# Mutating an antibody Fv against a phage protein

The target is a phage protein: MIKNSLQAKELAVILSVSKSKAGQIIRELNKELEDEGYIAIRGRIPVQLAREKFPYHGLSDERIMEALKKENE

Starting Fv, with HC and LC each numbered sequentially: VH: QVQLQESGPGLVKPSQTLSLTCTVSGGSITSSNAYWSWIRQPPGKGLEWIGVILYGVSPIYSPSLKSRVSISWDTSKNQFSLKLSSVTPADTAVYYCARADVSRRATALDYWGQGTMVTVSS VL: QSALTQPPSVSGTPGQSVTISCAGANNDVVYFDLVSWYQQLPGTAPKLMIYKVSNRPSGIPDRFSGSKSGNTASLTISGLQAEDEADYYCASFGTSDPLVFGTGTKLTVL

This is the structural model for those sequences.
Amino acid sequence: MIKNSLQAKELAVILSVSKSKAGQIIRELNKELEDEGYIAIRGRIPVQLAREKFPYHGLSDERIMEALKKENE
Amino acid sequence: QVQLQESGPGLVKPSQTLSLTCTVSGGSITSSNAYWSWIRQPPGKGLEWIGVILYGVSPIYSPSLKSRVSISWDTSKNQFSLKLSSVTPADTAVYYCARADVSRRATALDYWGQGTMVTVSS
Amino acid sequence: QSALTQPPSVSGTPGQSVTISCAGANNDVVYFDLVSWYQQLPGTAPKLMIYKVSNRPSGIPDRFSGSKSGNTASLTISGLQAEDEADYYCASFGTSDPLVFGTGTKLTVL
């Protein structure tokens, strides 16, 4: 089953950045969601938001599953 | 409201490095909602994407140009720059800088500079 | 590198509707949910007309519309006007390729 949200560790793999930088990105994006009146989940961002914010990184379902698999190994 | 303007030399000799700068006004290049892109168009031909940079993330380049291209920025001047090394006449084109808007409502190149012609010739 | 194929030219008369297609050569390389369309008037920079398949930026007339079906996106211009004569490019994102522009279509208004 495909996950609906990403944590810092998964986003770090996808963007090729440090886990610390990915965490900063998640916090910034969640502030944007909250400023728009949405409920944000601490430490996670929706996959659909990630696809819209990072279109150049090829966030296909295959790429996301690869990142989840790599992190869990 | 966001405006982009390309600057740099219009003539470059073969084997040299092409260097262009895009100056951005009306918006910040460190925004998490925008990638900053370079695109080129040889005379009479189509658009070719060169690469893109997002503040705090590694640049992404067209595979065909990756070995010769770098994109960097100067946040104090709100500018980003293109360097293309070892140029040949095939690199002659109008070079555009553009904003790749990635906000929740748009994921496209919504603001473009006017373009600058670069000729590679002896 | 992947390509998005467009017809080299299309033509129409004022008041007509024309459609410009944008087809991927390989289904698994391009995200058609993120297709955008650009108009380039002679001697000018491209201008965004449509993003995310069918959305118009503010200021773009509703006679410009976009759609997709399978591995093909389309730009339709209804009520064709002389000022619509331009080059039109689609663009999208791939799983393996970052950004891909279409081959371009010259629209002639007869």

All structures and mutation effects here come from computational prediction, not measurement.

## The heavy chain around target Y56

With HC I60->S, A108->G and L109->F, predicted affinity rises above the starting design's. HC I60 packs against target Y56 and H57, whereas serine hydrogen-bonds to the Y56 backbone. HC F109 rests against target Y56, which leucine only grazes, and HC 108 makes no steady contact either way. A closer grip on that tyrosine may explain the gain, though no mutation is isolated. All three carry forward into the reference, the best design so far.

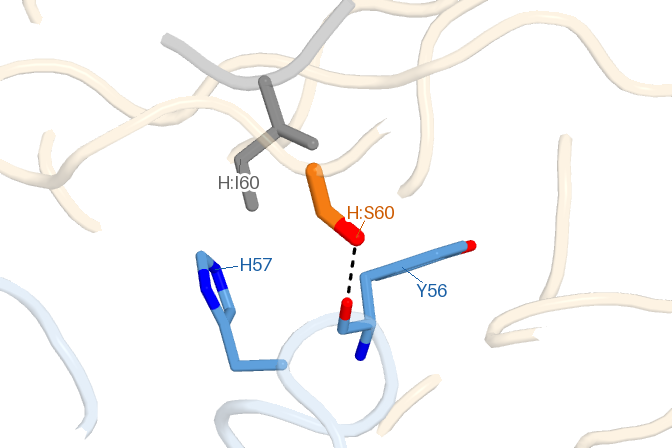
HC I60->S beside target Y56 and H57, with the old side chain gray, the new one orange and the target blue. Only one of the repeated predictions is pictured each time, with dashes for its possible hydrogen bonds; only those that persist from model to model count as bonds in the text.

Following HC Y35->H, the modelled complex is much more stable, and this variant becomes the reference. Tyrosine touches target Y56 and hydrogen-bonds to H57. Histidine keeps the Y56 contact but bonds to the target K53 backbone, which its shorter ring may be better placed to reach.

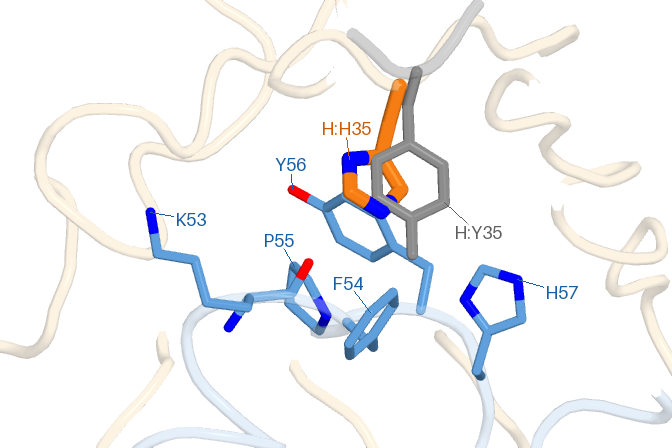
HC Y35->H with target K53 through H57.

Computed scoring places HC S60->A far below the reference. Alanine lacks the hydroxyl that bonds to the target Y56 backbone, and it only brushes Y56 and H57. Small size alone seems insufficient here.

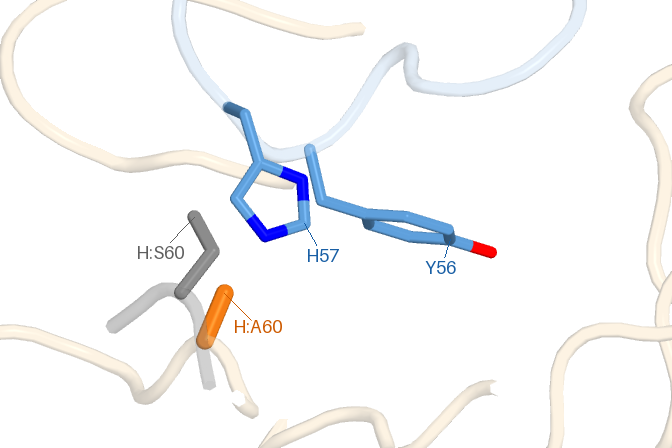
HC S60->A near target Y56 and H57.

## The light chain loops and the Y56 pocket

The HC F109->L, LC Y31->F variant's predicted affinity sinks far below the reference. Leucine hardly reaches target Y56. LC F31 still lies against target R51 and S60 and adds L59, but loses tyrosine's hydrogen bond to the D61 backbone. Either loss could be responsible.

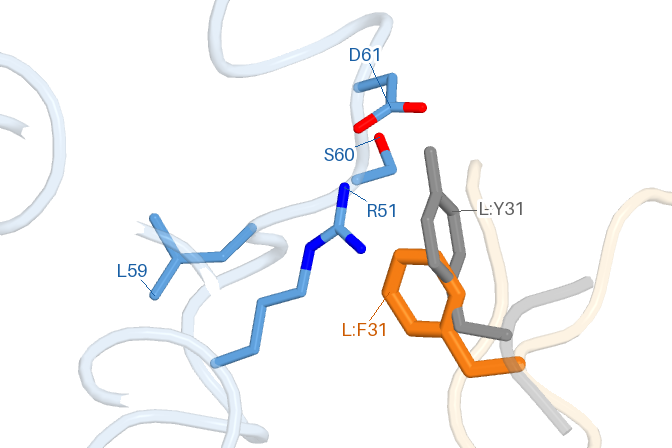
LC Y31->F with target R51, L59, S60 and D61.

Following LC Y31->E, F93->G and L99->R, the complex is predicted to be less stable. Both aromatic rings leave target R51 and S60, and LC 99 loses its hold on target Y56. Neither new charge finds a steady partner. A new backbone bond between LC G94 and target P55 apparently cannot replace that packing.

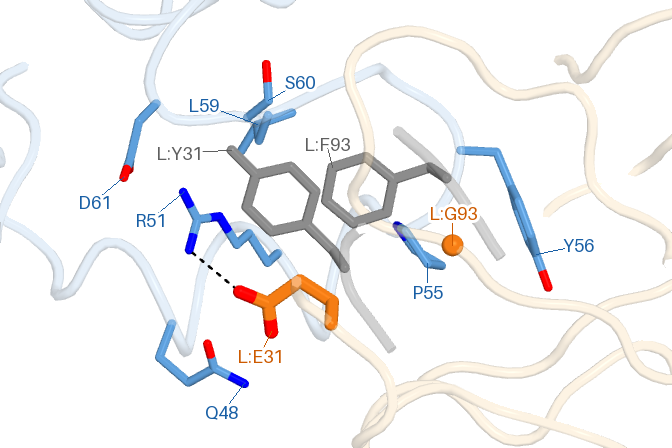
LC F93->G and Y31->E near target R51, P55, Y56, S60 and D61.

Scoring puts LC Y31->S with K52->Y far below the reference in predicted binding. The mutations remove the ring lying on target R51 and S60 and the lysine that forms a salt bridge with target E52. No reliable binding pose emerges, so the new contacts are unknown.

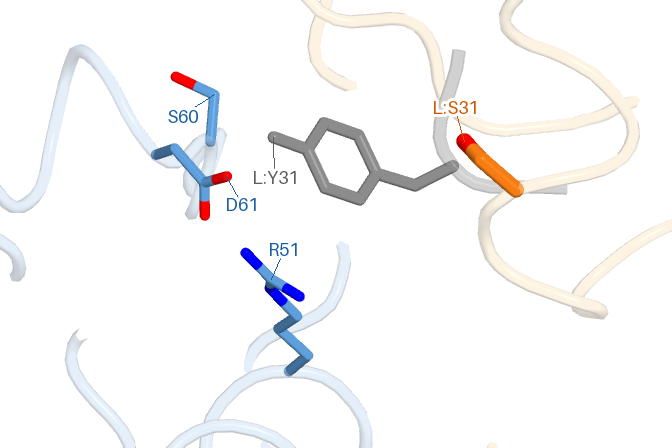
LC Y31->S with target R51, S60 and D61.

Expected affinity drops sharply with HC V52->E and F109->Y. Both original side chains give target Y56 nonpolar surroundings, where burying a charge or hydroxyl could be costly. That remains an inference, since this variant's placement is uncertain.

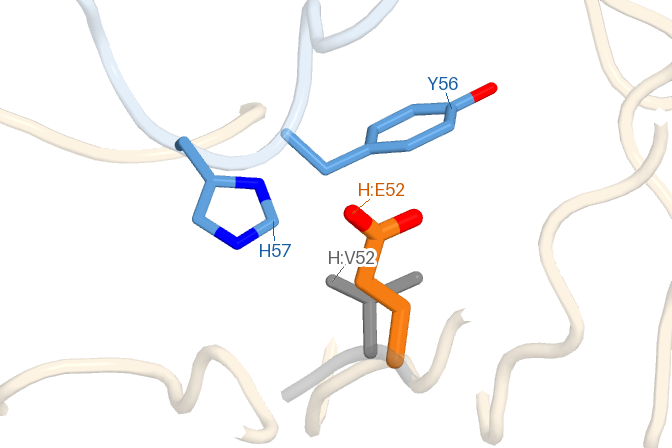
HC V52->E beside target Y56 and H57.

After HC A100->S, the modelled complex is much less stable. Serine retains alanine's packing against target Y56 and even adds a hydrogen bond to it, but LC L34 and F93 lose target R51. The hydroxyl may shift the fit, or cost more to bury than its bond returns.

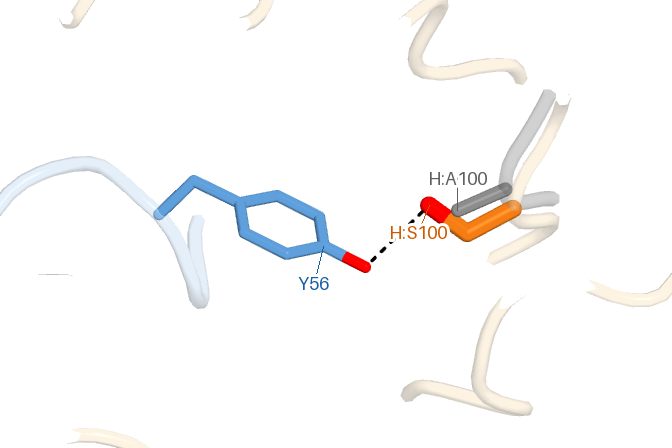
HC A100->S next to target Y56.

LC Y31->I scores far below the reference in the prediction. Isoleucine makes no lasting contact, where tyrosine covers target R51 and S60 and bonds to the D61 backbone. This single mutation suggests that hydrophobicity cannot substitute for tyrosine's reach and hydroxyl.

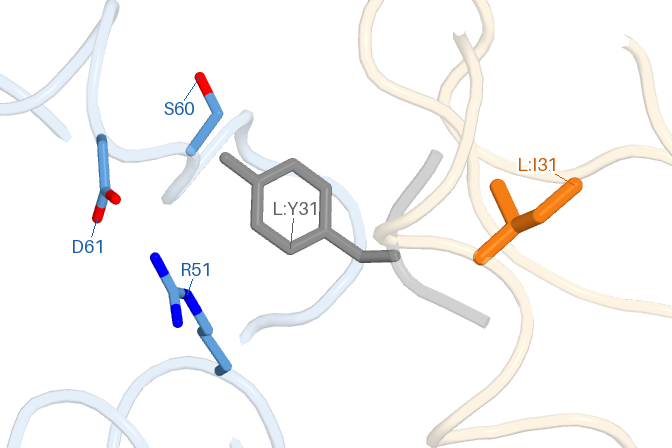
LC Y31->I with target R51, S60 and D61.

## CDR-H2 and the charged contacts

The HC H35->E, G56->E variant's predicted affinity falls far below the reference. HC E56 forms a salt bridge with target K21, which glycine only skims. However, HC E35 trades histidine's contacts with target K53 and Y56 for a hydrogen bond to H57, and HC V57 and S58 lose that histidine. These losses plausibly outweigh the new charge pair.

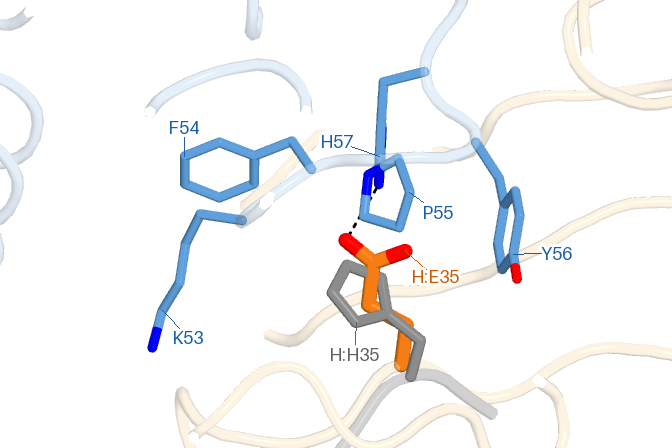
HC H35->E with target K53 through H57.

Following HC V57->M, the computed complex is far less stable. Methionine keeps valine's contacts with target L15 and H57 and adds F54, but neighbouring HC S58 loses its hydrogen bonds to target S16 and H57. The longer side chain may push the loop out of position.

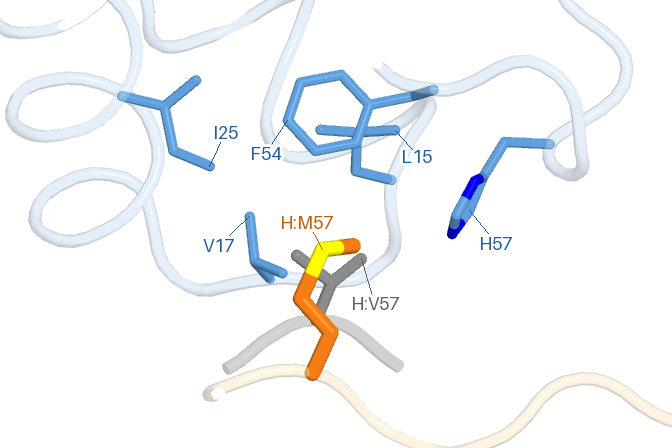
HC V57->M among target L15, V17, I25, F54 and H57.

Computed scoring places LC D33->N below the reference. Aspartate only grazes target Q48 and asparagine has no steady partner, so direct contacts explain little. HC R105 loses its salt bridge to target E52, suggesting an indirect effect.

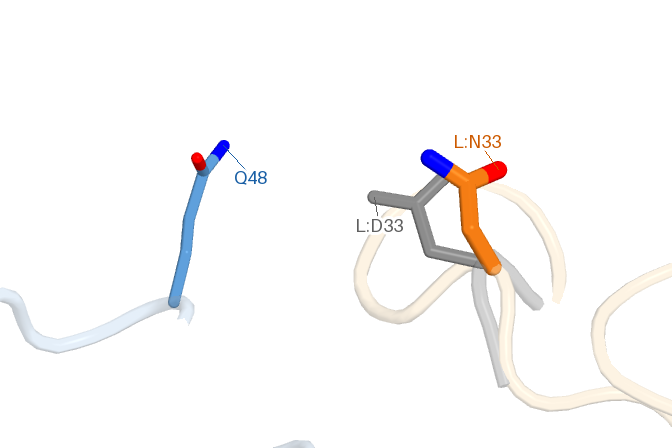
LC D33->N near target Q48.

With HC S58->Y, expected affinity ends up far below the reference. The binder's backbone bond to target H57 survives, but serine's hydrogen bond to the target S16 backbone gives way to ring packing. A short polar side chain seems better suited to this backbone edge.

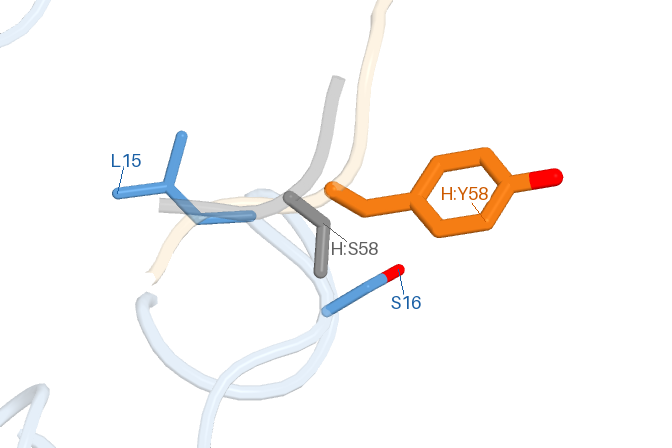
HC S58->Y beside target L15 and S16.

## CDR-H3, CDR-L3 and the flanking loops

After HC V102->L and LC Y31->L, the predicted complex is much less stable. Valine fits against target K53 and P55, where leucine may be too long, while LC L31 cannot make tyrosine's bond to target D61. The pose is unreliable, and the LC mutation alone might suffice, given the isoleucine result.

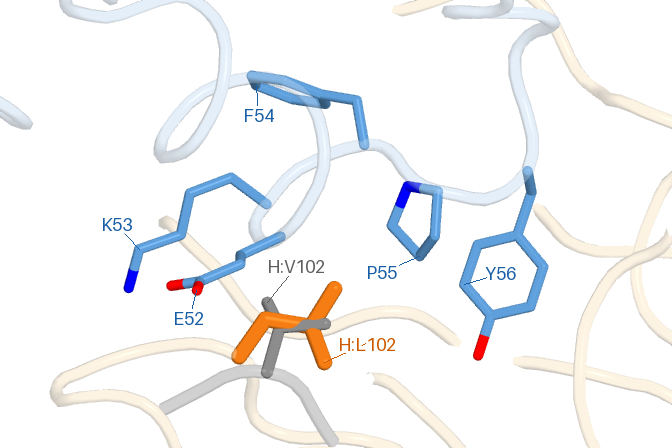
HC V102->L with target E52 through Y56.

The prediction ranks HC R105->Y and F109->G with LC F93->V far below the reference. Tyrosine cannot reproduce arginine's salt bridges to target E36 and E52, glycine offers target Y56 no side chain, and valine replaces a ring touching target R51 and S60. With no trustworthy pose, the individual effects remain unclear.

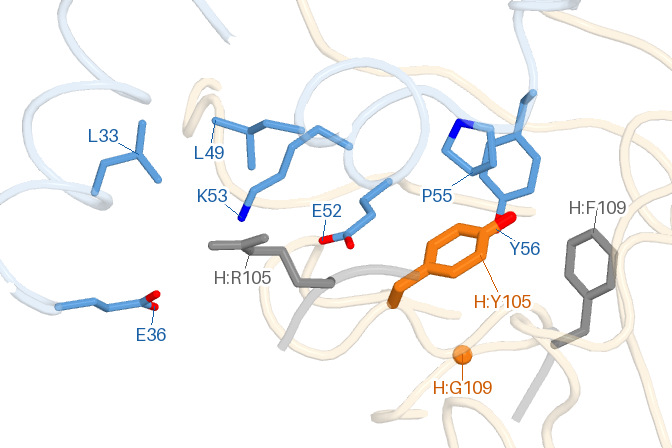
HC R105->Y and F109->G near target E36, L49, E52 and Y56.

The HC A106->R, LC F93->L variant's predicted affinity rises above the reference, and both mutations are kept. Arginine only brushes target E52, giving up alanine's backbone bond to it and its packing against E52 and P55. LC 93 moves from target R51 and S60 to G58, while LC P98 also gains target G58 and the LC T95 backbone bonds to target S60. A better-seated CDR-L3 is a plausible cause, but neither mutation is tested alone.

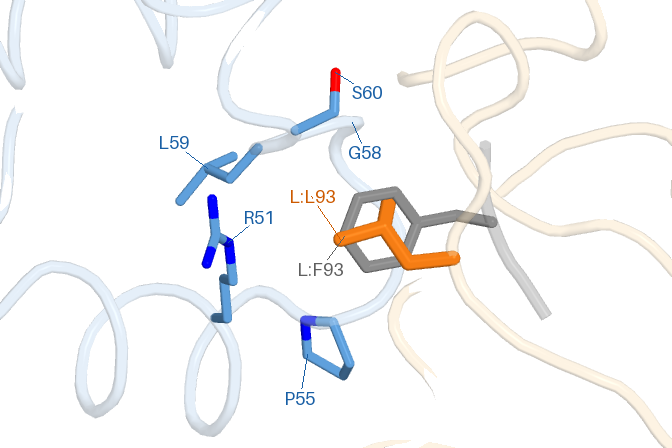
LC F93->L with target R51, G58 and S60.

Following HC G108->K and LC L93->F, the modelled complex is far less stable than the new reference and has no dependable pose. The HC G108 backbone hydrogen-bonds to target Y56 in the reference, and lysine could crowd that approach. The LC reversion replaces the leucine touching target G58 and may contribute too.

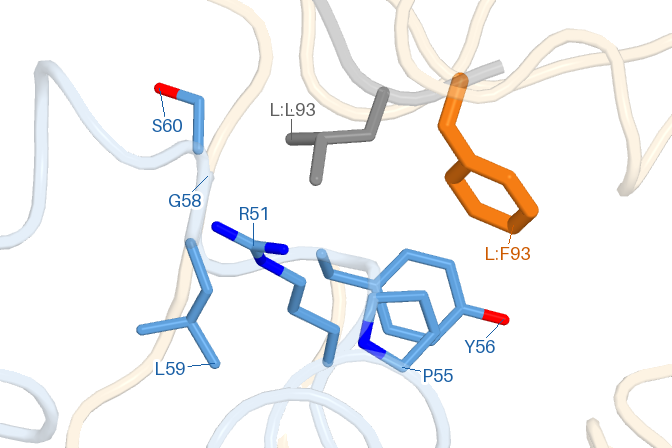
LC L93->F near target R51, Y56, G58 and S60.

Computed scoring places HC S58->I with LC L34->H below the reference. Isoleucine, like tyrosine before it, swaps the hydrogen bond to target S16 for packing, although its backbone gains a bond to target H57. LC H34 keeps leucine's contact with target R51 but loses E52. Either exchange could account for the decline.

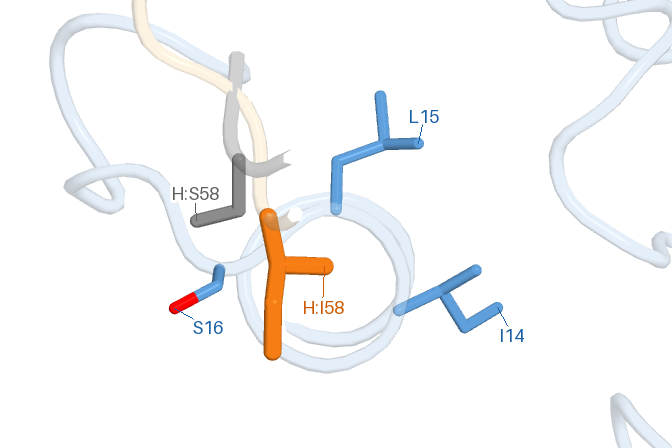
HC S58->I beside target I14, L15 and S16.

## The whole interface

The best design carries HC Y35->H, I60->S, A106->R, A108->G and L109->F plus LC F93->L. It is predicted to bind far better than the start, with a confidently modelled interface.

Its sequence is: VH: QVQLQESGPGLVKPSQTLSLTCTVSGGSITSSNAHWSWIRQPPGKGLEWIGVILYGVSPSYSPSLKSRVSISWDTSKNQFSLKLSSVTPADTAVYYCARADVSRRRTGFDYWGQGTMVTVSS VL: QSALTQPPSVSGTPGQSVTISCAGANNDVVYFDLVSWYQQLPGTAPKLMIYKVSNRPSGIPDRFSGSKSGNTASLTISGLQAEDEADYYCASLGTSDPLVFGTGTKLTVL

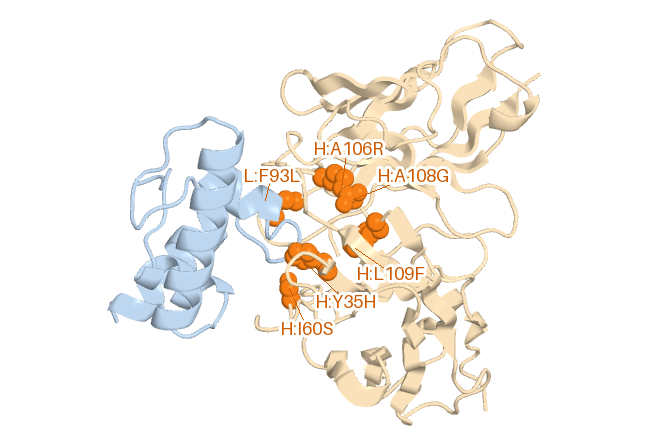
The final complex, with the target pale blue, the binder pale orange and the mutated side chains as orange spheres.

The predictions favor a snug, mostly nonpolar pocket for target Y56, built from HC V52, A100 and F109 and LC L99, with glycine at HC 108. Around it, they favor side chains that hydrogen-bond to the target's backbone: histidine at HC 35, serines at HC 58 and 60, and tyrosine at LC 31. Positive charges at HC R105 and LC K52 meet the target's acidic E36 and E52 patch, and compact aliphatic residues fit at HC 57, HC 102 and LC 93, though of these only HC 57 is tested alone.

They disfavor added polarity in the Y56 pocket, extra bulk at HC 57 or 58, and replacing LC Y31. A new contact seems a poor bargain when it costs the backbone hydrogen bonds made by HC H35, S58 or S60.